# Side-chain preferences at a nanobody interface with a Campylobacter RNA-binding protein

The target was a Campylobacter RNA-binding protein, or possibly one domain of it: MIKEFLKQYAMLIAEYPEKVTIEEIQHEDNFVEIIITADKSDTGKLIGRDGRIINAIKTVISAYKSKNKTSYKVNIKALEE

The starting binder was a nanobody, numbered here sequentially rather than by an antibody scheme: QVQLQESGGGLVQAGGSLRLSCAASGSIDSIYLAGWYRQAPGKEREFVAGITRSGETGYADSVKGRFTISRDNAKNTVYLQMNSLKPEDTAVYYCAVSDIEVEVEGYNPFDFLDYWGQGTQVTVSS

Structure prediction before any mutation:
């Protein structure tokens, strides 16, 4: 569920929404890495002015973290071509 | 609400050592990303040291070899051991932490810290 929400949110922000992908990786010690891949021109948009967008993403993750006692890392990468 | 309690600052002679501590409490269960910043009078705040969830560390060039960042996860506490202090290390030192680690390609991960302390003064006399 968090993966689908974040994908939809990132697609609304991105200039190239069709290039947005989300990967969720379960690590040891109840730790989840969320990898958001987007066009190179869109990675800065996912931070937003004054961090507004990345802070919104963190707020969503905090709700999941609270609920399930899982640790999260967010990794935003440019699509390699 | 998250509270950061900084301690360990003070006045020290050049060549001396100080150990700063930063304990997190409140609505934060774990520190996953942490750093120390400093601001000298008339200058912008600058990165000093950072430590990730996995224990990877980063340092400003001006402090490499002299400062060591570490953490005690059981106490939700981050430390900065400062050795061989110089007058140019004089500044207010700020602890900053986050319970969500963020990494963005091309950006310093320590630019995304959420919770900041009020700062502790370090003064190094010659």
């Amino acid at each position: 569920m968090i993966k689908e929400f974040l994908k939809q949110y990132a697609m609304l922000i991105a200039e190239y929404p069709e290039k947005v992908t989300i990967e969720e990786i379960q690590h040891e010690d109840n730790f989840v890495e969320i990898i958001i891949t987007a066009d190179k021109s869109d990675t800065g948009k996912l931070i937003g002015r004054d961090g507004r967008i990345i802070n919104a993403i963190k707020t969503v993750i905090s709700a999941y973290k609270s609920k399930n006692k899982t640790s999260y890392k967010v990794n935003i990468k440019a699509l390699e071509e | 609400q998250v509270q950061l309690q900084e301690s360990g600052g003070g006045l020290v002679q050049a060549g001396g050592s100080l150990r700063l501590s930063c304990a997190a409490s409140g609505s934060i269960d774990s520190i996953y990303l942490a750093g120390w910043y400093r601001q000298a009078p008339g200058k912008e705040r600058e990165f000093v040291a950072g430590i990730t969830r996995s224990g990877e560390t980063g340092y400003a060039d001006s402090v490499k070899g002299r400062f060591t960042i570490s953490r005690d996860n059981a106490k939700n506490t981050v430390y900065l051991q400062m050795n061989s202090l110089k007058p140019e290390d004089t500044a207010v030192y700020y602890c900053a932490v986050s319970d969500i680690e963020v990494e963005v390609e091309g950006y310093n991960p320590f630019d995304f810290l959420d919770y900041w302390g009020q700062g502790t003064q370090v003064t190094v006399s010659s």

The target site comprised a strand running from S71 to I76, the nearby F31, and a helical face presenting hydrophobic I47, I54 and I61 alongside K58 and K65. The binder engaged it mainly through CDR3.

All complexes were modeled, and all binding outcomes were predictions rather than measurements. Each candidate carried swaps in the incumbent, the best binder up to that point, and was compared with it.

## The CDR1 edge and the strand pairing

The first candidate carried D29S+Y32A. Binder D29 had no stable contact, while Y32 lay against target S71 and hydrogen-bonded to it. In this binder, the swaps boosted predicted binding, and both were kept. Neither new residue engaged the target, and binder E105 lost its backbone bonds, so the contacts did not explain the gain.

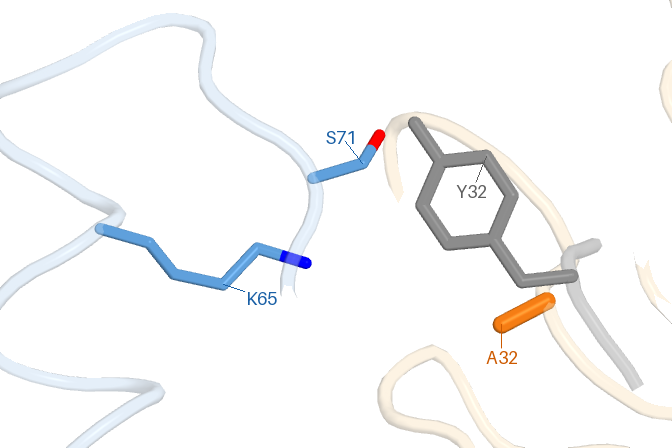
Y32A near target K65 and S71, with the old side chain gray, the new one orange and target residues blue. In every panel, a dashed line is a polar contact in that particular model; some don't hold up in repeat predictions, and the text doesn't count them.

I100H+E101Q replaced an isoleucine resting on target K58 and I61 and a glutamate salt-bridged to target K73. The binder bearing them was predicted to underperform the incumbent greatly. H100 retained I61 and hydrogen-bonded to target S62, but neither Q101 nor binder E103 bridged to K73. Lost charge pairing and hydrophobic contact may both have contributed.

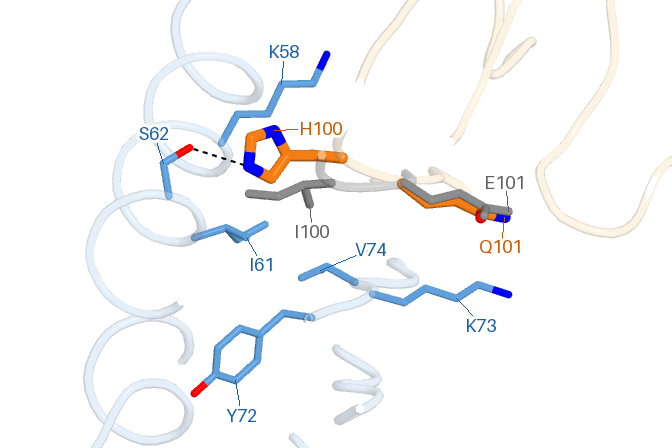
I100H+E101Q with target K58, I61, S62 and K73.

R53Q+Y107Q was evaluated next, changing residues that touched target F31 and I47, respectively. This binder was expected to bind more weakly than the incumbent. Q53 still met F31, but Q107 only grazed I47, suggesting that glutamine covered this hydrophobic spot less well than a ring.

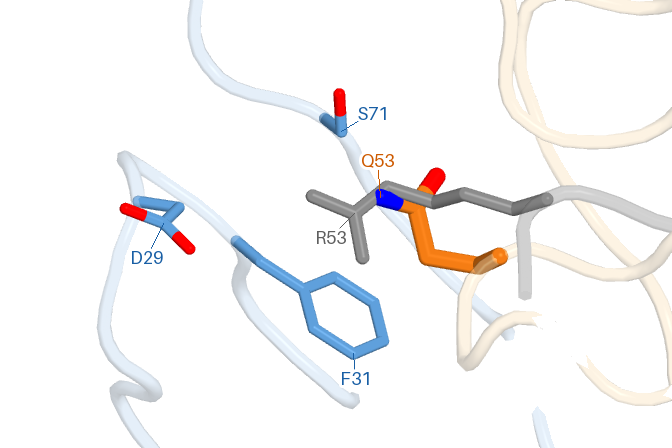
R53Q with target D29, F31 and S71.

V102G+E103D altered a valine lying on target I54 and K58 and a glutamate that paired with the target strand and bridged to its K73. Carrying these swaps, the binder was predicted to attach far less firmly. It could not be placed reliably; glycine's flexibility and aspartate's shorter reach were plausible causes.

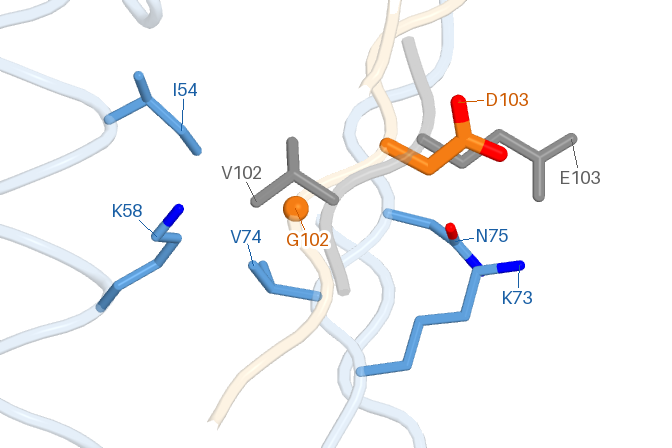
V102G+E103D with target I54, K58, K73 and N75.

## The helical face and the F31 patch

R53L+I100S changed the residues contacting target F31 and the target pair K58 and I61, respectively. The predicted binding outlook was negative. L53 stayed on F31, but S100 kept only I61, and binder D99 lost its salt bridge to target K65. Serine was probably too small and polar for this surface.

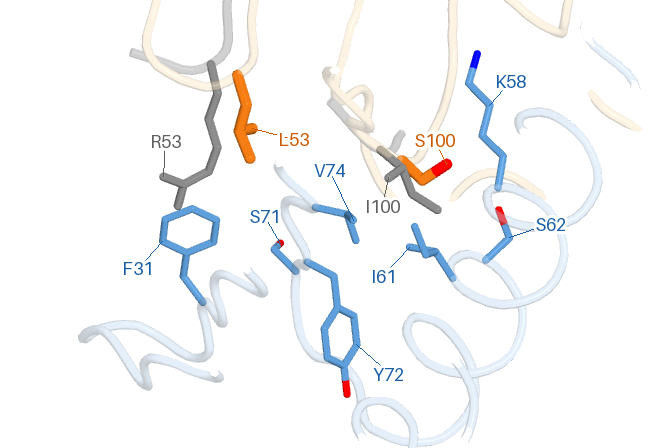
R53L+I100S with target F31, K58 and I61.

R53G+I100F involved the same positions and contacts. In this binder, the swaps sharply reduced computed binding. G53 lost target F31, while F100 spread over target K58, I61, Y72 and V74. Broader contact was thus insufficient, perhaps because the ring fitted poorly or the arginine mattered more.

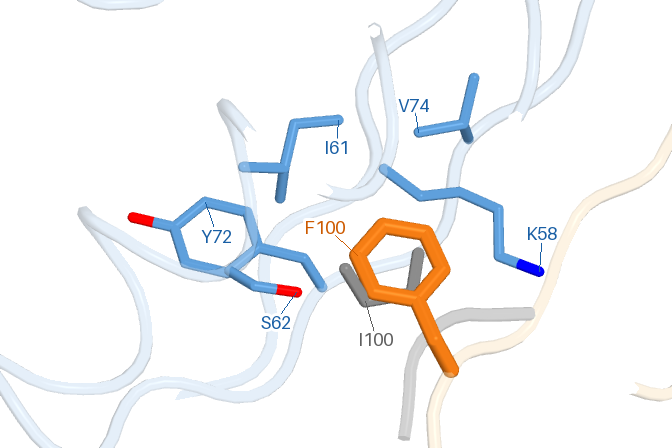
I100F with target K58, I61, Y72 and V74.

R53Y+Y107D+F112I+D114P replaced the arginine on target F31, the aromatics covering target I47 and I54, and an aspartate bridged to target K58. The resulting binder fell far short of the incumbent in predicted binding. No dependable arrangement emerged, although placing charge near I47 and removing a salt bridge could both have been costly.

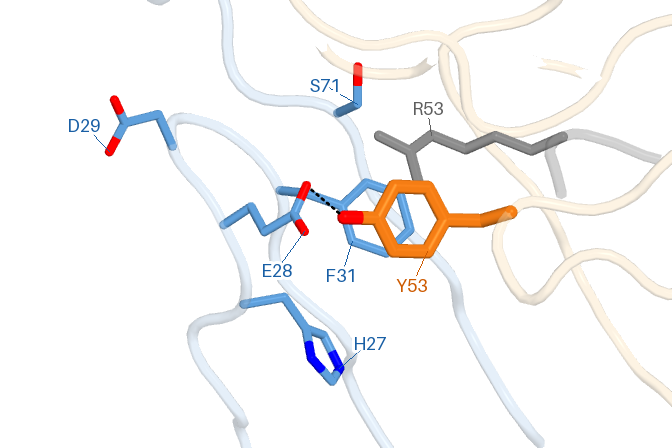
R53Y with target H27, E28, D29 and F31.

## The target loops and the adjoining CDR3 segment

S30N+R53K was evaluated at a serine that skimmed target S71 and the arginine on target F31. This binder was predicted to bind more strongly than the incumbent and replaced it. Binder N30 hydrogen-bonded to target S71 and the backbones of target D29, N30 and K69. K53 preserved the F31 contact, and binder D99 gained backbone pairing with target Y72. The amide plausibly anchored CDR1, although neither swap was tested alone.

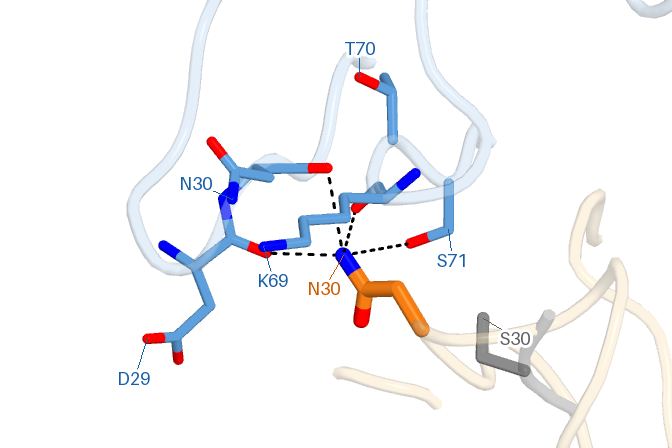
S30N with target D29, N30, K69 and S71.

I100T+V102L changed the isoleucine, now on target K58, I61 and Y72, and the valine on target I54. With these swaps, the binder was expected to attach much less firmly. L102 added target V74, but T100 lost I61, and binder N30 released the target loop backbones. Threonine may have offered too little hydrophobic surface.

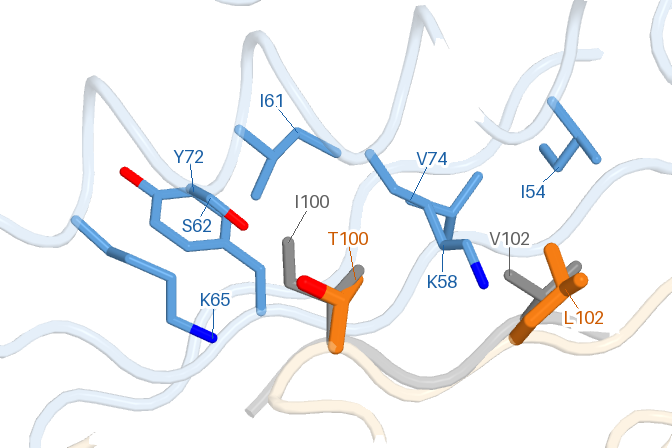
I100T+V102L with target I54, K58, I61, Y72 and V74.

S98E+D99V+I100L+V102L altered the same hydrophobic pair, a serine brushing target K58, and the aspartate bonded to target K65 and Y72. The modeled outlook was strongly negative. E98 bridged to K58 and the leucines maintained packing, but the binder shifted, V99 made no stable contact, and binder N30 lost its loop bonds. The new salt bridge apparently could not offset these losses.

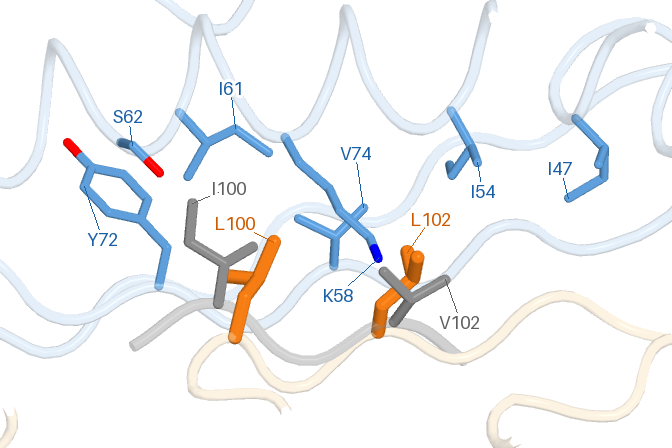
I100L+V102L with target I54, K58, I61, Y72 and V74.

## The strand and its flanks

S27K+S29T+E103Q+D114P replaced a serine grazing target N68, another bonded to its backbone, and the acids bridged to target K73 and K58. In this binder, the swaps reduced predicted binding. The binder moved, leaving K27 and T29 unengaged. Q103 kept its backbone pairing and P114 touched target N55 and K58, but the loss of their salt bridges probably contributed.

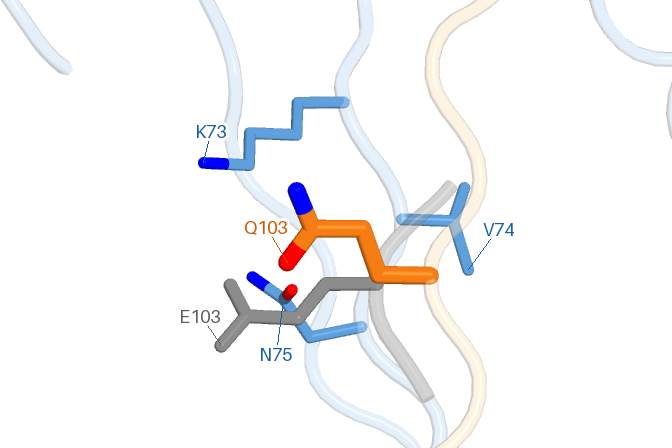
E103Q with target K73, V74 and N75.

E105D+P109V changed a glutamate in marginal contact with target I76 and a proline with no stable partner. The binder bearing them underperformed the incumbent by a wide computed margin. D105 bonded to the backbones of target I76 and A78, whereas V109 stayed free and binder N30 lost its loop bonds. The proline may have helped shape CDR3.

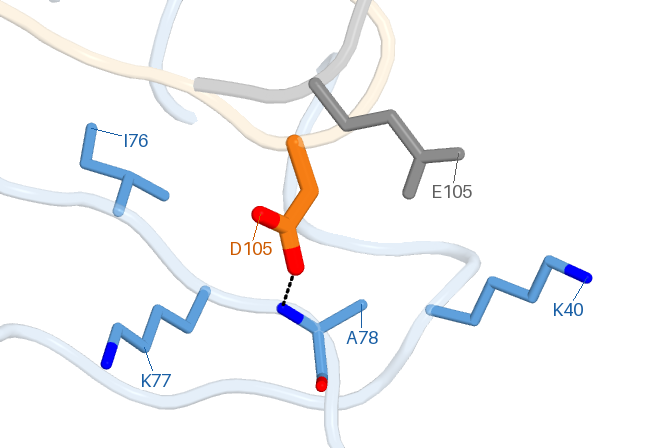
E105D with target I76, K77 and A78.

A32G+E101F was then evaluated. The alanine had skimmed target F31, S71 and Y72, while the glutamate lay on target K73 and paired with its neighbors. Predicted binding was far weaker than the incumbent's. F101 preserved the glutamate's contacts, but G32 held none and binder N30 loosened. A more flexible CDR1 or lost charge near K73 could have been responsible.

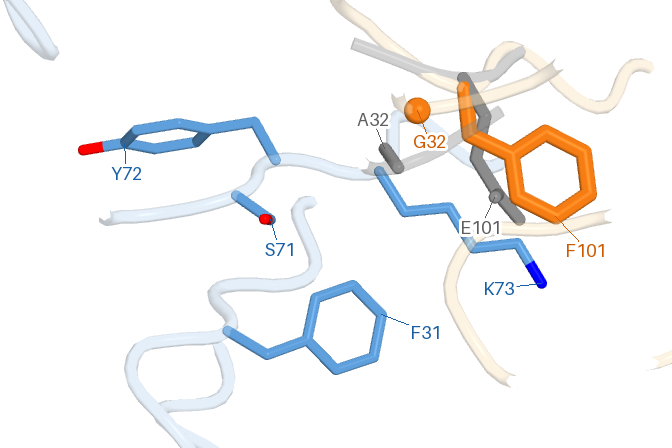
A32G+E101F with target F31, S71, Y72 and K73.

## The hydrophobic center and its surroundings

L33A+S54D+V102I+E105D changed two residues without stable contacts, the valine on target I54, and the glutamate near target I76. Carrying these swaps, the binder was predicted to attach more firmly, and it became the incumbent. I102 reached target I54, K58 and V74, and binder F112 regained target I47; the other new residues made little or no contact. Isoleucine, unlike leucine, adds bulk while retaining valine's strand-favoring β-branch, a plausible advantage that this combination did not isolate.

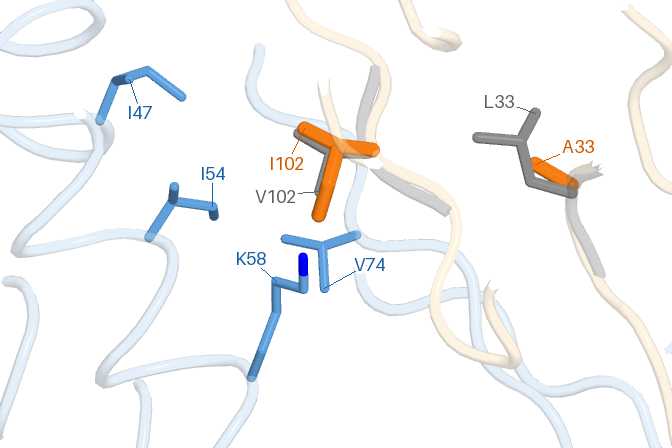
L33A+V102I with target I47, I54, K58 and V74.

D99V+E101S+I102K+F112D replaced the acids beside target K65 and K73 and the hydrophobic residues sharing target I54. The predicted outlook was very unfavorable. Modeling gave no trustworthy placement, but introducing charges on a hydrophobic patch while removing acids near lysines probably undermined the fit.

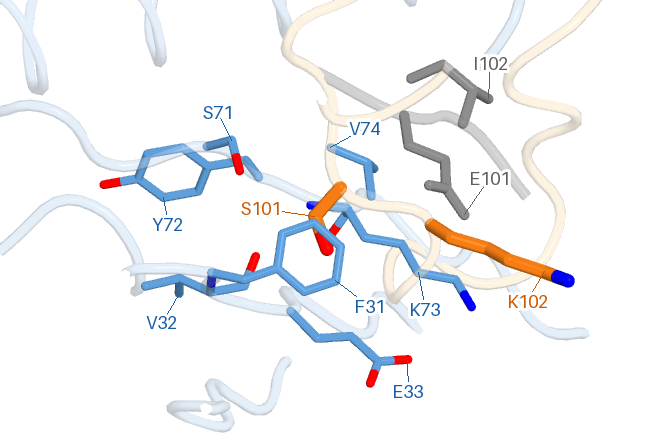
E101S+I102K, superimposed on the incumbent's pose, with target F31, S71, K73 and V74.

I31Y+A32V+E101I+D114N altered two residues lightly touching target S71, the glutamate on target K73, and the aspartate bridged to target K58. In this binder, the swaps greatly reduced predicted binding. V32 met target F31 and I101 stayed paired with the strand, but Y31 and N114 were unengaged, and binder N30 lost its loop bonds. A new bridge from binder D54 to K73 apparently did not compensate.

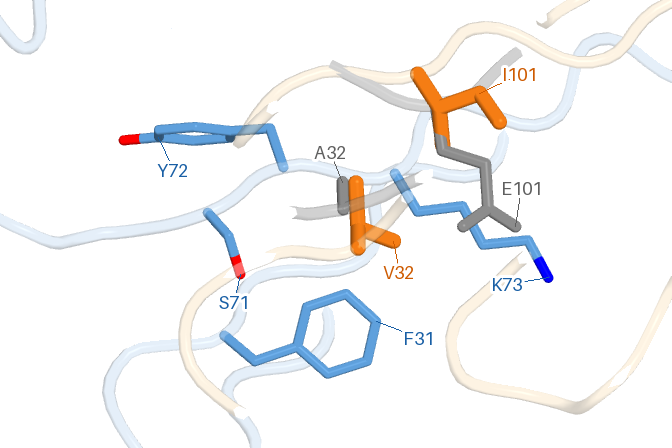
A32V+E101I with target F31, S71, Y72 and K73.

## The interface as a whole

The best design carried D29S+S30N+Y32A+L33A+R53K+S54D+V102I+E105D and formed a confidently modeled interface, with far better predicted binding than the start: QVQLQESGGGLVQAGGSLRLSCAASGSISNIAAAGWYRQAPGKEREFVAGITKDGETGYADSVKGRFTISRDNAKNTVYLQMNSLKPEDTAVYYCAVSDIEIEVDGYNPFDFLDYWGQGTQVTVSS

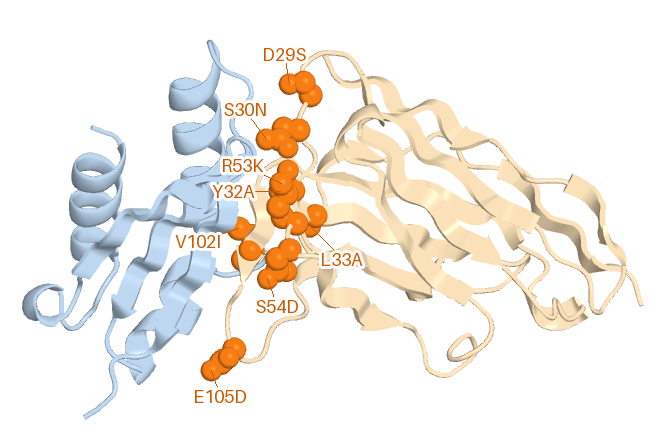
The final complex, with the target pale blue, the binder pale orange and side chains differing from the start as orange spheres.

The predictions favored a binder whose residues 99 to 103 paired with the target strand. Binder I100, I102 and V104 supplied β-branched hydrophobic side chains to the helical face, with aromatic Y107 and F112 covering target I47. Acids were favored at binder positions 99, 101, 103 and 114, beside target K65, K73 and K58. At the edge, the preferred binder had asparagine at 30 for the target loops and a long, basic side chain at 53 against target F31.

Because swaps always came in groups, these preferences remained inferences. The predictions argued against replacing binder I100 or P109, placing glycine, leucine or lysine at 102, neutralizing the interface acids, or making the CDR3 aromatics polar. They also disfavored changes that loosened binder N30 from the target loops, even when new contacts formed elsewhere.